# Substitutions in a minibinder against IalB

Our target is the invasion protein IalB from Paracoccus.

Target sequence: MPLSFRPGRALMALLLVLPSAAAAQQDPMQLCVNSCLFHHGPATNPAYEACVARQCVEAPAPPRAAQPAKPQAQGWTTGTADGGKTHLARVRSGRLELLYMCQRGSQGLVAVRGMAGSTGSMRIGIDGRRIPQPFAAKDGLRATPAPSGSALLGGLLTGGRVELADDRGQGVLPLAGSGQAIRAALAACGLRP

Starting minibinder: MAIIRPGEPLSQLDKISKDFPEDVKKEIKRMLKEGYDTVIAYYDEKQKRWVVIGLSDEEEEEQ

Predicted structure:
Amino acid sequence: MPLSFRPGRALMALLLVLPSAAAAQQDPMQLCVNSCLFHHGPATNPAYEACVARQCVEAPAPPRAAQPAKPQAQGWTTGTADGGKTHLARVRSGRLELLYMCQRGSQGLVAVRGMAGSTGSMRIGIDGRRIPQPFAAKDGLRATPAPSGSALLGGLLTGGRVELADDRGQGVLPLAGSGQAIRAALAACGLRP
Amino acid sequence: MAIIRPGEPLSQLDKISKDFPEDVKKEIKRMLKEGYDTVIAYYDEKQKRWVVIGLSDEEEEEQ
């Protein structure tokens, strides 16, 4: 009696059961509003209105967030500044911008534009992993060392995304193409990764 | 690392750059006079030298 299983019928039955999640496709807005009703009802309660306004309706997107649909603006580019002394690799998405910068004979740094929080709250991460970095800050600019062999430079060269956060906000920049752009700047500066 | 912007009072600039070598201070002032809106100055510990980098909103990106 070697047959412990009848795979032909059991296999077909298992495949037919998989799409039972159709009931979970209820409109996320309705689920959110119902949650606010359960916790803060009735609908005349000011706390209910605050709950819905905060959690169930995205605030009217700021102009930059309302138009995030331009994926082609996320390419890494290279450049120079100061008569060719400074070599750059950078990426921008909306108002958030990250640059790697170096000069021949010196180690490079990373600058960030578009962050407005306190310097002490500034964080940078690669693919969800925080990299401890000291930041200098003035107005909307943040800067941190990124020497050859550092975790930050290595992460920018090989990662998929960079995350930036502070006590005022957060954002993400793609790293697709970062390797070629940053290595071009490194080569121009005579630096190894 | 120090970040310097135009419009800083000169007394504040002198305090920020108090320990900088004179050639570094001169370079910072040159860049601000030339219209850079931000200057970053830092000491490269591996190379034992100061680095001064100017930035502007309209950086020279054409290459």

Every structure we discuss is computed, and so is every judgment that a change strengthens, weakens or preserves binding; none is measured.

## Trial 1: Q47L, V51T and I53A

With Q47L, V51T and I53A in place, the binder is predicted to bind far worse than the starting design, our incumbent. In the incumbent, Ile53 on the third strand rests against the target's Gln103 and Leu109, while the binder's Gln47 and Val51 only graze the surface. The variant has no reliable pose. Shrinking Ile53 could leave a gap, but we cannot separate that from the other substitutions.

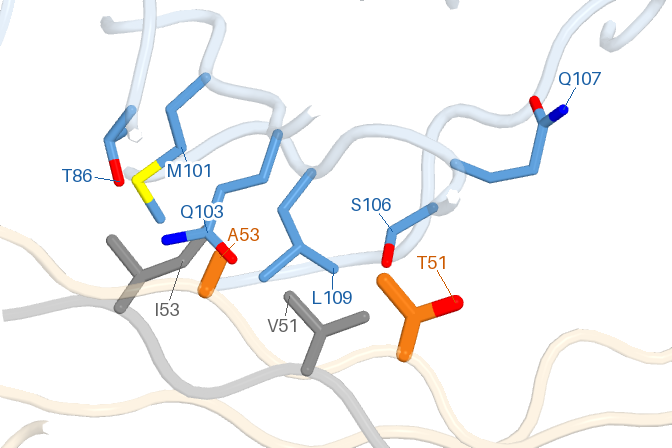
I53A and V51T near the target's Gln103, Ser106 and Leu109, with old side chains gray, new ones orange and target residues blue. In every panel, a dashed line is a polar contact in that particular model; the text counts only contacts that most of the models share.

## Trial 2: L55K

Bearing L55K, the binder is expected to bind much less strongly. Leu55, also on the third strand, lies against the target's Met101, and with lysine there the complex cannot be placed with confidence. The likely reason is that a nonpolar partner offers nothing to repay burying a charge.

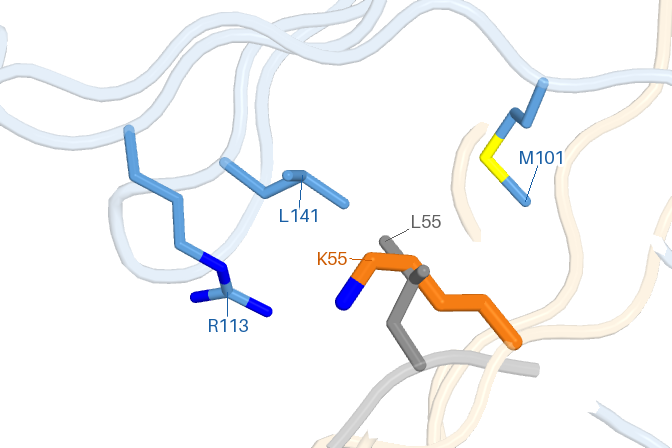
L55K with the target's Met101, Arg113 and Leu141.

## Trial 3: D57W

For the D57W variant, predicted affinity declines. The binder's Asp57 sits in a loop, just within reach of the target's Arg113, and the variant's pose is uncertain. Perhaps the negative charge helps near that arginine, or perhaps the bulky ring is hard to accommodate.

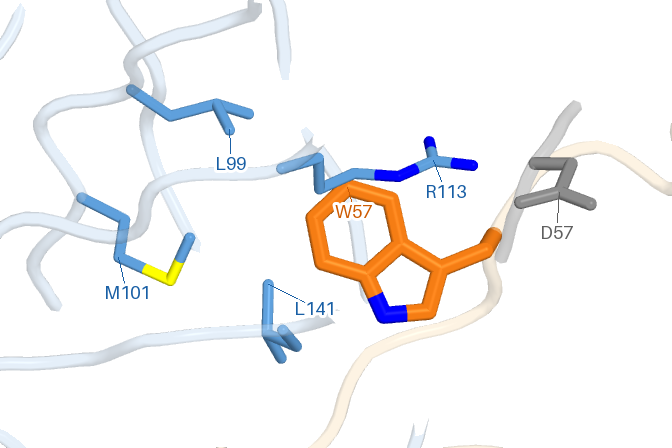
D57W with the target's Leu99, Met101, Arg113 and Leu141.

## Trial 4: M1F, R5N and S56Q

Looking at M1F, R5N and S56Q, the computed verdict is strongly unfavorable. In the incumbent, Met1 nestles among the target's Leu109, Ala136, Ala143, Thr144 and Pro145. Arg5, on the first strand, leans on the target's Lys138 and forms a salt bridge with Asp139, while the binder's Ser56 has no lasting contact. No dependable pose emerges for the variant. A rigid ring may fit worse than flexible methionine, and asparagine cannot make the salt bridge, but neither effect is isolated.

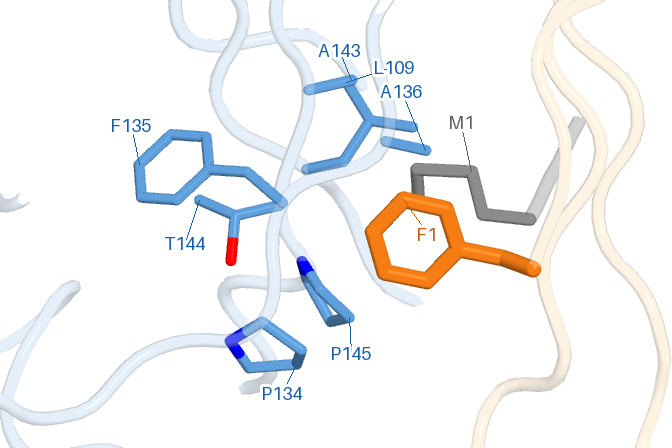
M1F among the target's Leu109, Ala136, Ala143, Thr144 and Pro145.

## Trial 5: E27R, K46D and E61K

With these three charge reversals, E27R, K46D and E61K, the modelled binder binds about as well as the incumbent. Its positions 27 and 61 touch the target only lightly, before and after. Lys46 gives up packing on the target's Gln107 and a hydrogen bond to the Ser148 backbone, and its replacement merely brushes Pro147. Meanwhile, the binder's Glu59 gains a hydrogen bond to the backbone of the target's Asp82. Losses and gains may cancel, and we keep the incumbent.

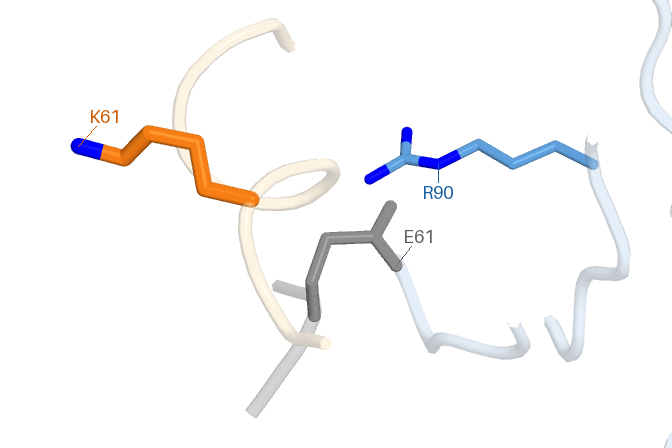
E61K beside the target's Arg90, with the old binder laid onto the new pose.

## Trial 6: R49Y

Bearing R49Y, the binder is predicted to bind far less strongly. Arg49, on the third strand, only skims the target's Gly105 and Ser106, yet the tyrosine variant yields no trustworthy pose. Such light contacts do not explain so large a drop.

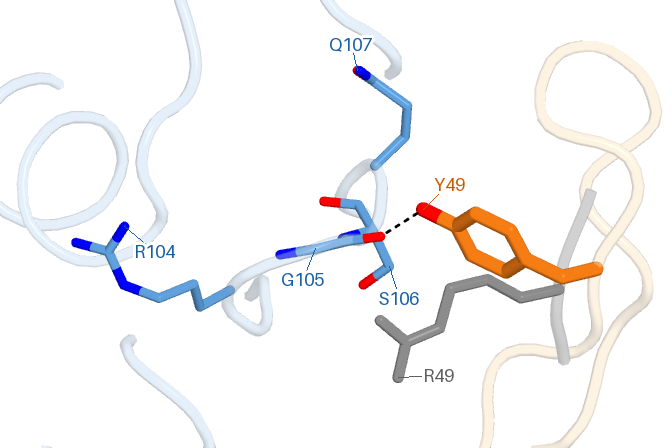
R49Y beside the target's Arg104, Gly105, Ser106 and Gln107.

## Trial 7: S56A

For the S56A variant, computed affinity falls. Neither serine nor alanine at this loop position holds a contact with the target, so the interface gives us no explanation. The hydroxyl might help shape the binder's own loop.

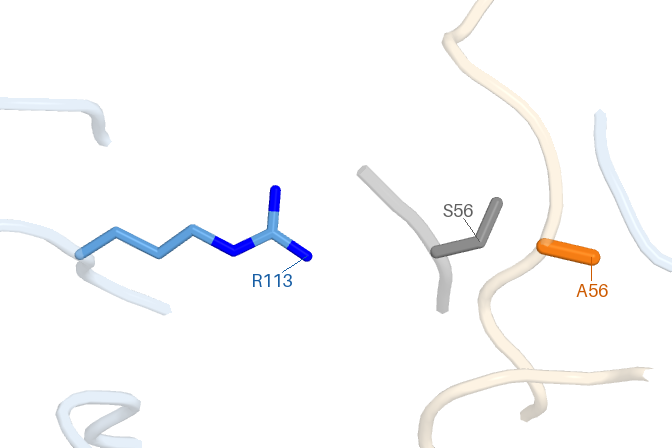
S56A with the target's Arg113.

## Trial 8: I40R, K46R and E59F

Looking at I40R, K46R and E59F, the predicted verdict is heavily unfavorable. The incumbent's Ile40, on the second strand, sits against the target's Leu109, Leu141 and Ala143. Its Lys46 engages the target's Gln107 and Ser148, and its Glu59 has no stable partner. The variant's placement is unresolved. Pushing arginine into a nonpolar patch is the natural suspect, though it is not tested alone.

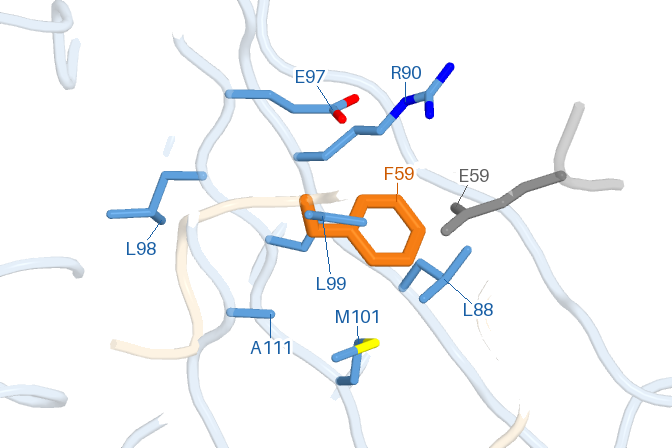
E59F near the target's Leu88, Arg90, Leu99 and Met101, with the variant laid onto the earlier design's pose.

## Trial 9: L10F

With L10F in place, the binder is expected to bind much as before. Position 10 is on the first helix, and neither side chain stays in touch with the target. The ring seems tolerated, but we do not carry it forward.

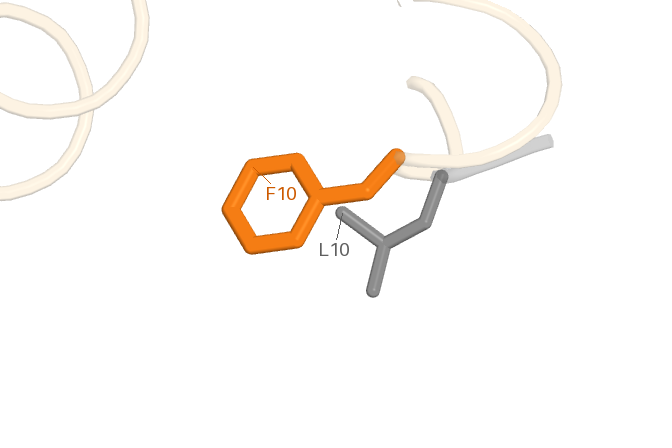
L10F, with no target residue close enough to be drawn.

## Trial 10: Q47N

Bearing Q47N, the binder is predicted to bind more strongly, and this variant becomes the incumbent. Gln47 only grazes the target's loop from Gly105 to Gln107, whereas Asn47 makes a hydrogen bond to the Gly105 backbone. We have the same amide on a side chain one carbon shorter, which probably positions it better and leaves less flexibility to give up.

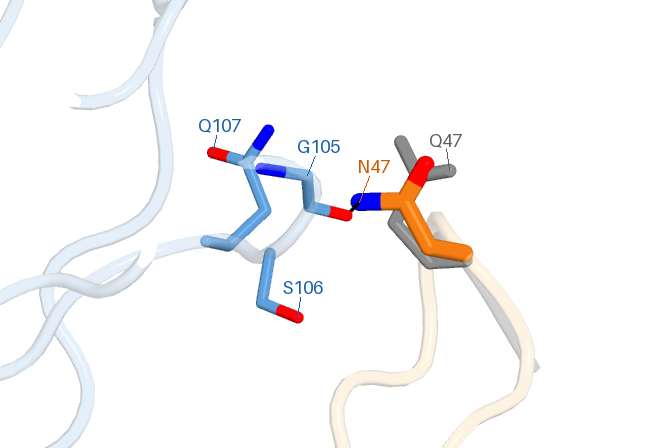
Q47N beside the target's Gly105, Ser106 and Gln107.

## Trial 11: A2I

For the A2I variant, modelled affinity holds steady. Position 2 lies on the first strand between two interface residues, but neither alanine nor isoleucine engages the target. The binder's Gln63 picks up a backbone hydrogen bond with the target's Thr78, to no clear benefit, and the incumbent stays.

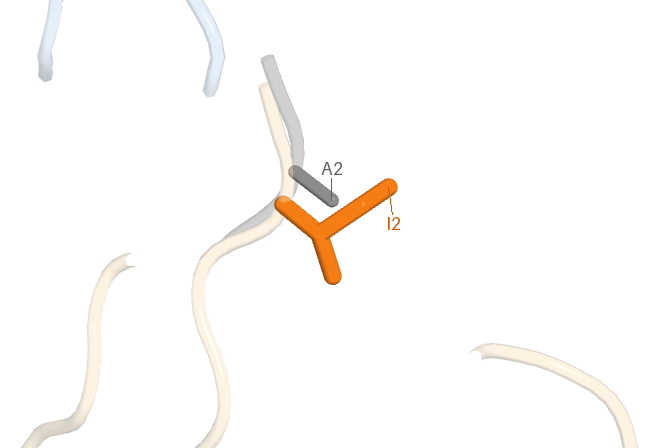
A2I, with no target residue near enough to appear.

## Trial 12: I3V, E27Q and T38R

Looking at I3V, E27Q and T38R, the computed verdict is unfavorable. Ile3 lies along the target's Ala136, Ala137, Lys138, Leu141, Arg142 and Ala143, and the shorter valine loses Arg142 and Ala143. The binder's position 27 stays peripheral. Its Arg38, on the second strand, adds hydrogen bonds to the backbone of the target's Lys138 and Asp139 and packs against Asp139 and Leu141. The binder's Ile40 and Leu55 gain packing too. Lost coverage at position 3, or the cost of confining an arginine, may outweigh these additions.

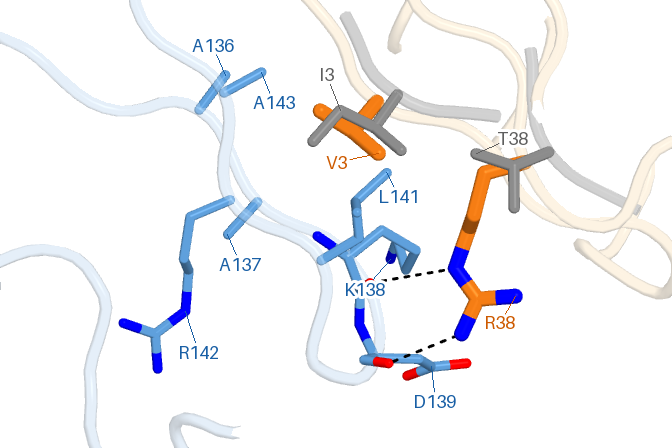
I3V and T38R along the target's Ala136, Lys138, Asp139, Leu141, Arg142 and Ala143.

## Trial 13: P6K, I16E and K46Q

With P6K, I16E and K46Q in place, the binder is predicted to bind better, and all three are carried forward. Position 6 stays clear of the target. On the first helix, Ile16 has no regular partner, but Glu16 forms a salt bridge with the target's Lys138. The binder's Gln46 keeps the lysine's packing on the target's Gln107 and adds a hydrogen bond to it. Either new polar pairing could account for the gain.

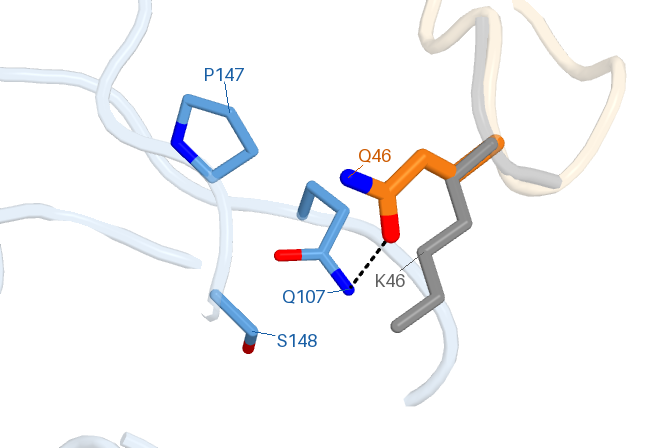
K46Q with the target's Gln107, Pro147 and Ser148.

## Trial 14: I3L, S11V and D19E

Bearing I3L, S11V and D19E, the binder is expected to bind much less strongly. Leu3 keeps the isoleucine's contacts and also reaches the target's Ala143, while the binder's positions 11 and 19 remain off the interface. However, the salt bridge from the binder's Glu16 to the target's Lys138 disappears. That loss may contribute, as may leucine's weaker preference for strands, but we cannot blame one substitution.

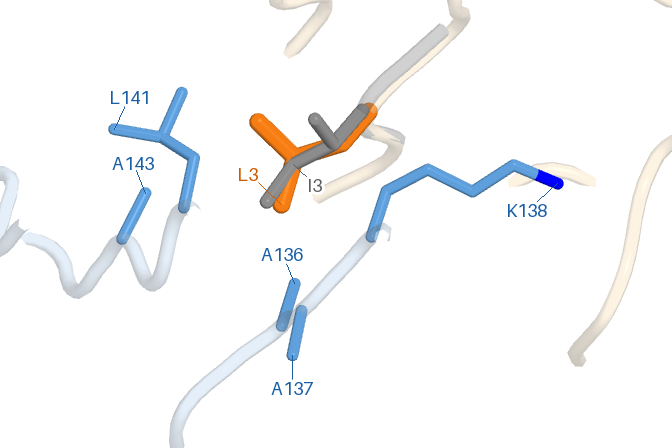
I3L against the target's Ala136, Ala137, Lys138, Leu141 and Ala143.

## Trial 15: M31K, E59G and E62D

For the variant with M31K, E59G and E62D, predicted affinity improves, and it takes over as incumbent. On the second helix, Met31 only brushes the target's Asp82, whereas Lys31 forms a salt bridge with it, despite the like charge of the target's Lys85 nearby. In the binder's tail, Asp62 turns a glancing contact with the target's Arg90 into a salt bridge. Position 59 has no persistent contact either way. The binder's Tyr36 also gains a hydrogen bond to the target's Gly83 backbone, and the backbone of its Gly54 gains one to Asp82. Better charge matching is a reasonable explanation, though the credit belongs to the set.

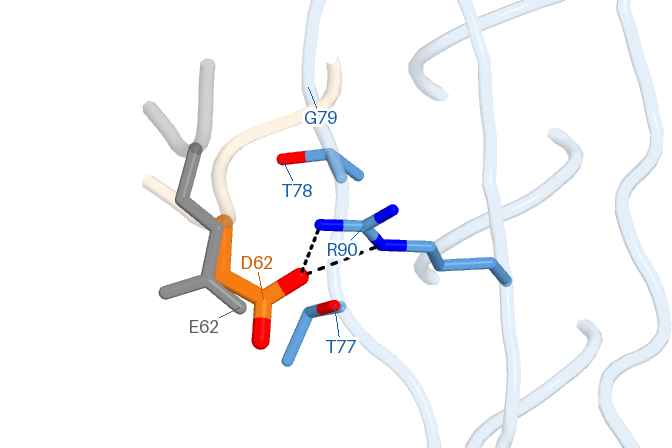
E62D with the target's Thr77, Thr78, Gly79 and Arg90.

## Trial 16: R5H, I40T and L55I

Looking at R5H, I40T and L55I, the modelled verdict is sharply unfavorable. His5 keeps the arginine's packing on the target's Lys138 and adds hydrogen bonds to that residue's backbone and to Asp139. Ile55 still meets the target's Met101, but Thr40 all but loses the isoleucine's hold on Leu109. Elsewhere, alongside some new contacts, the binder's Ile3, Tyr36 and Val51 let go of the target's Leu141, Gly83 and Gln103 respectively, and its Glu34 approaches the like-charged Asp82. The added hydrogen bonds apparently cannot offset the looser packing and repulsion.

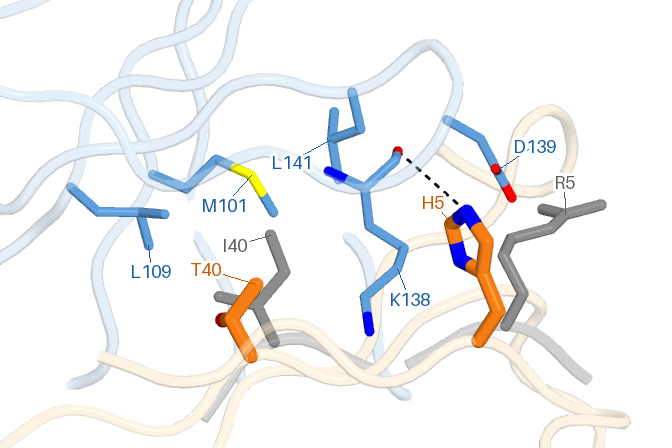
R5H and I40T with the target's Leu109, Lys138, Asp139 and Leu141.

## The resulting design

The best design overall comes from trial 15 and carries P6K, I16E, M31K, K46Q, Q47N, E59G and E62D. It has a confidently modelled interface and is predicted to bind far better than the start.

Final sequence: MAIIRKGEPLSQLDKESKDFPEDVKKEIKRKLKEGYDTVIAYYDEQNKRWVVIGLSDEGEEDQ

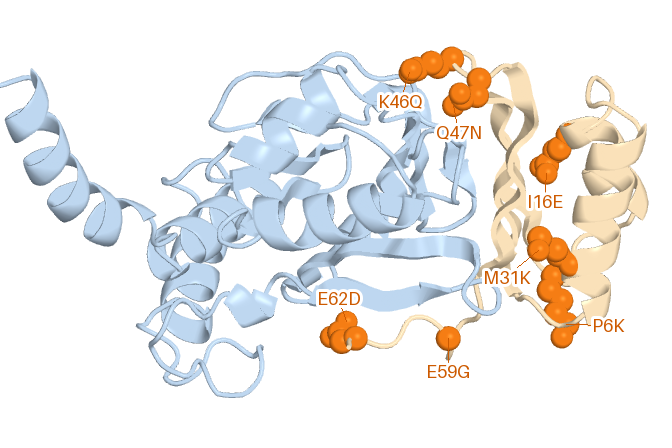
The whole final complex, with the target pale blue, the binder pale orange and side chains that differ from the start as orange spheres.

## What this target wants

The predictions favor keeping the binder's nonpolar contacts: Met1 and Ile40 on the target's Leu109, Ile3 along Ala136 to Lys138 and Leu141, Ile53 on Thr86 and Gln103, and Leu55 on Met101. Every variant that alters one of these fares worse, although only position 55 is tested alone.

Around that core, they favor complementary charges. The binder's Glu8 and Glu16 meet the target's Lys138, its Lys31 meets Asp82, its Glu60 meets Arg113, and its Asp62 meets Arg90. Neutral amides suit binder positions 46 and 47, beside the target's Gly105 to Gln107 loop. Q47N is the only gain we can assign to a single substitution, though its hydrogen bond does not persist in the final model. The binder's unchanged Tyr36 hydrogen-bonds to the target's Asp82 and Gly83, and its Tyr42 and Asp44 to the Gln107 backbone.

Finally, the predictions argue against putting charge into the nonpolar contacts, shrinking those side chains, placing aromatic rings at binder positions 49 and 57, or trimming Ser56 to alanine. They favor added hydrogen bonds and salt bridges where the core side chains are left as they are.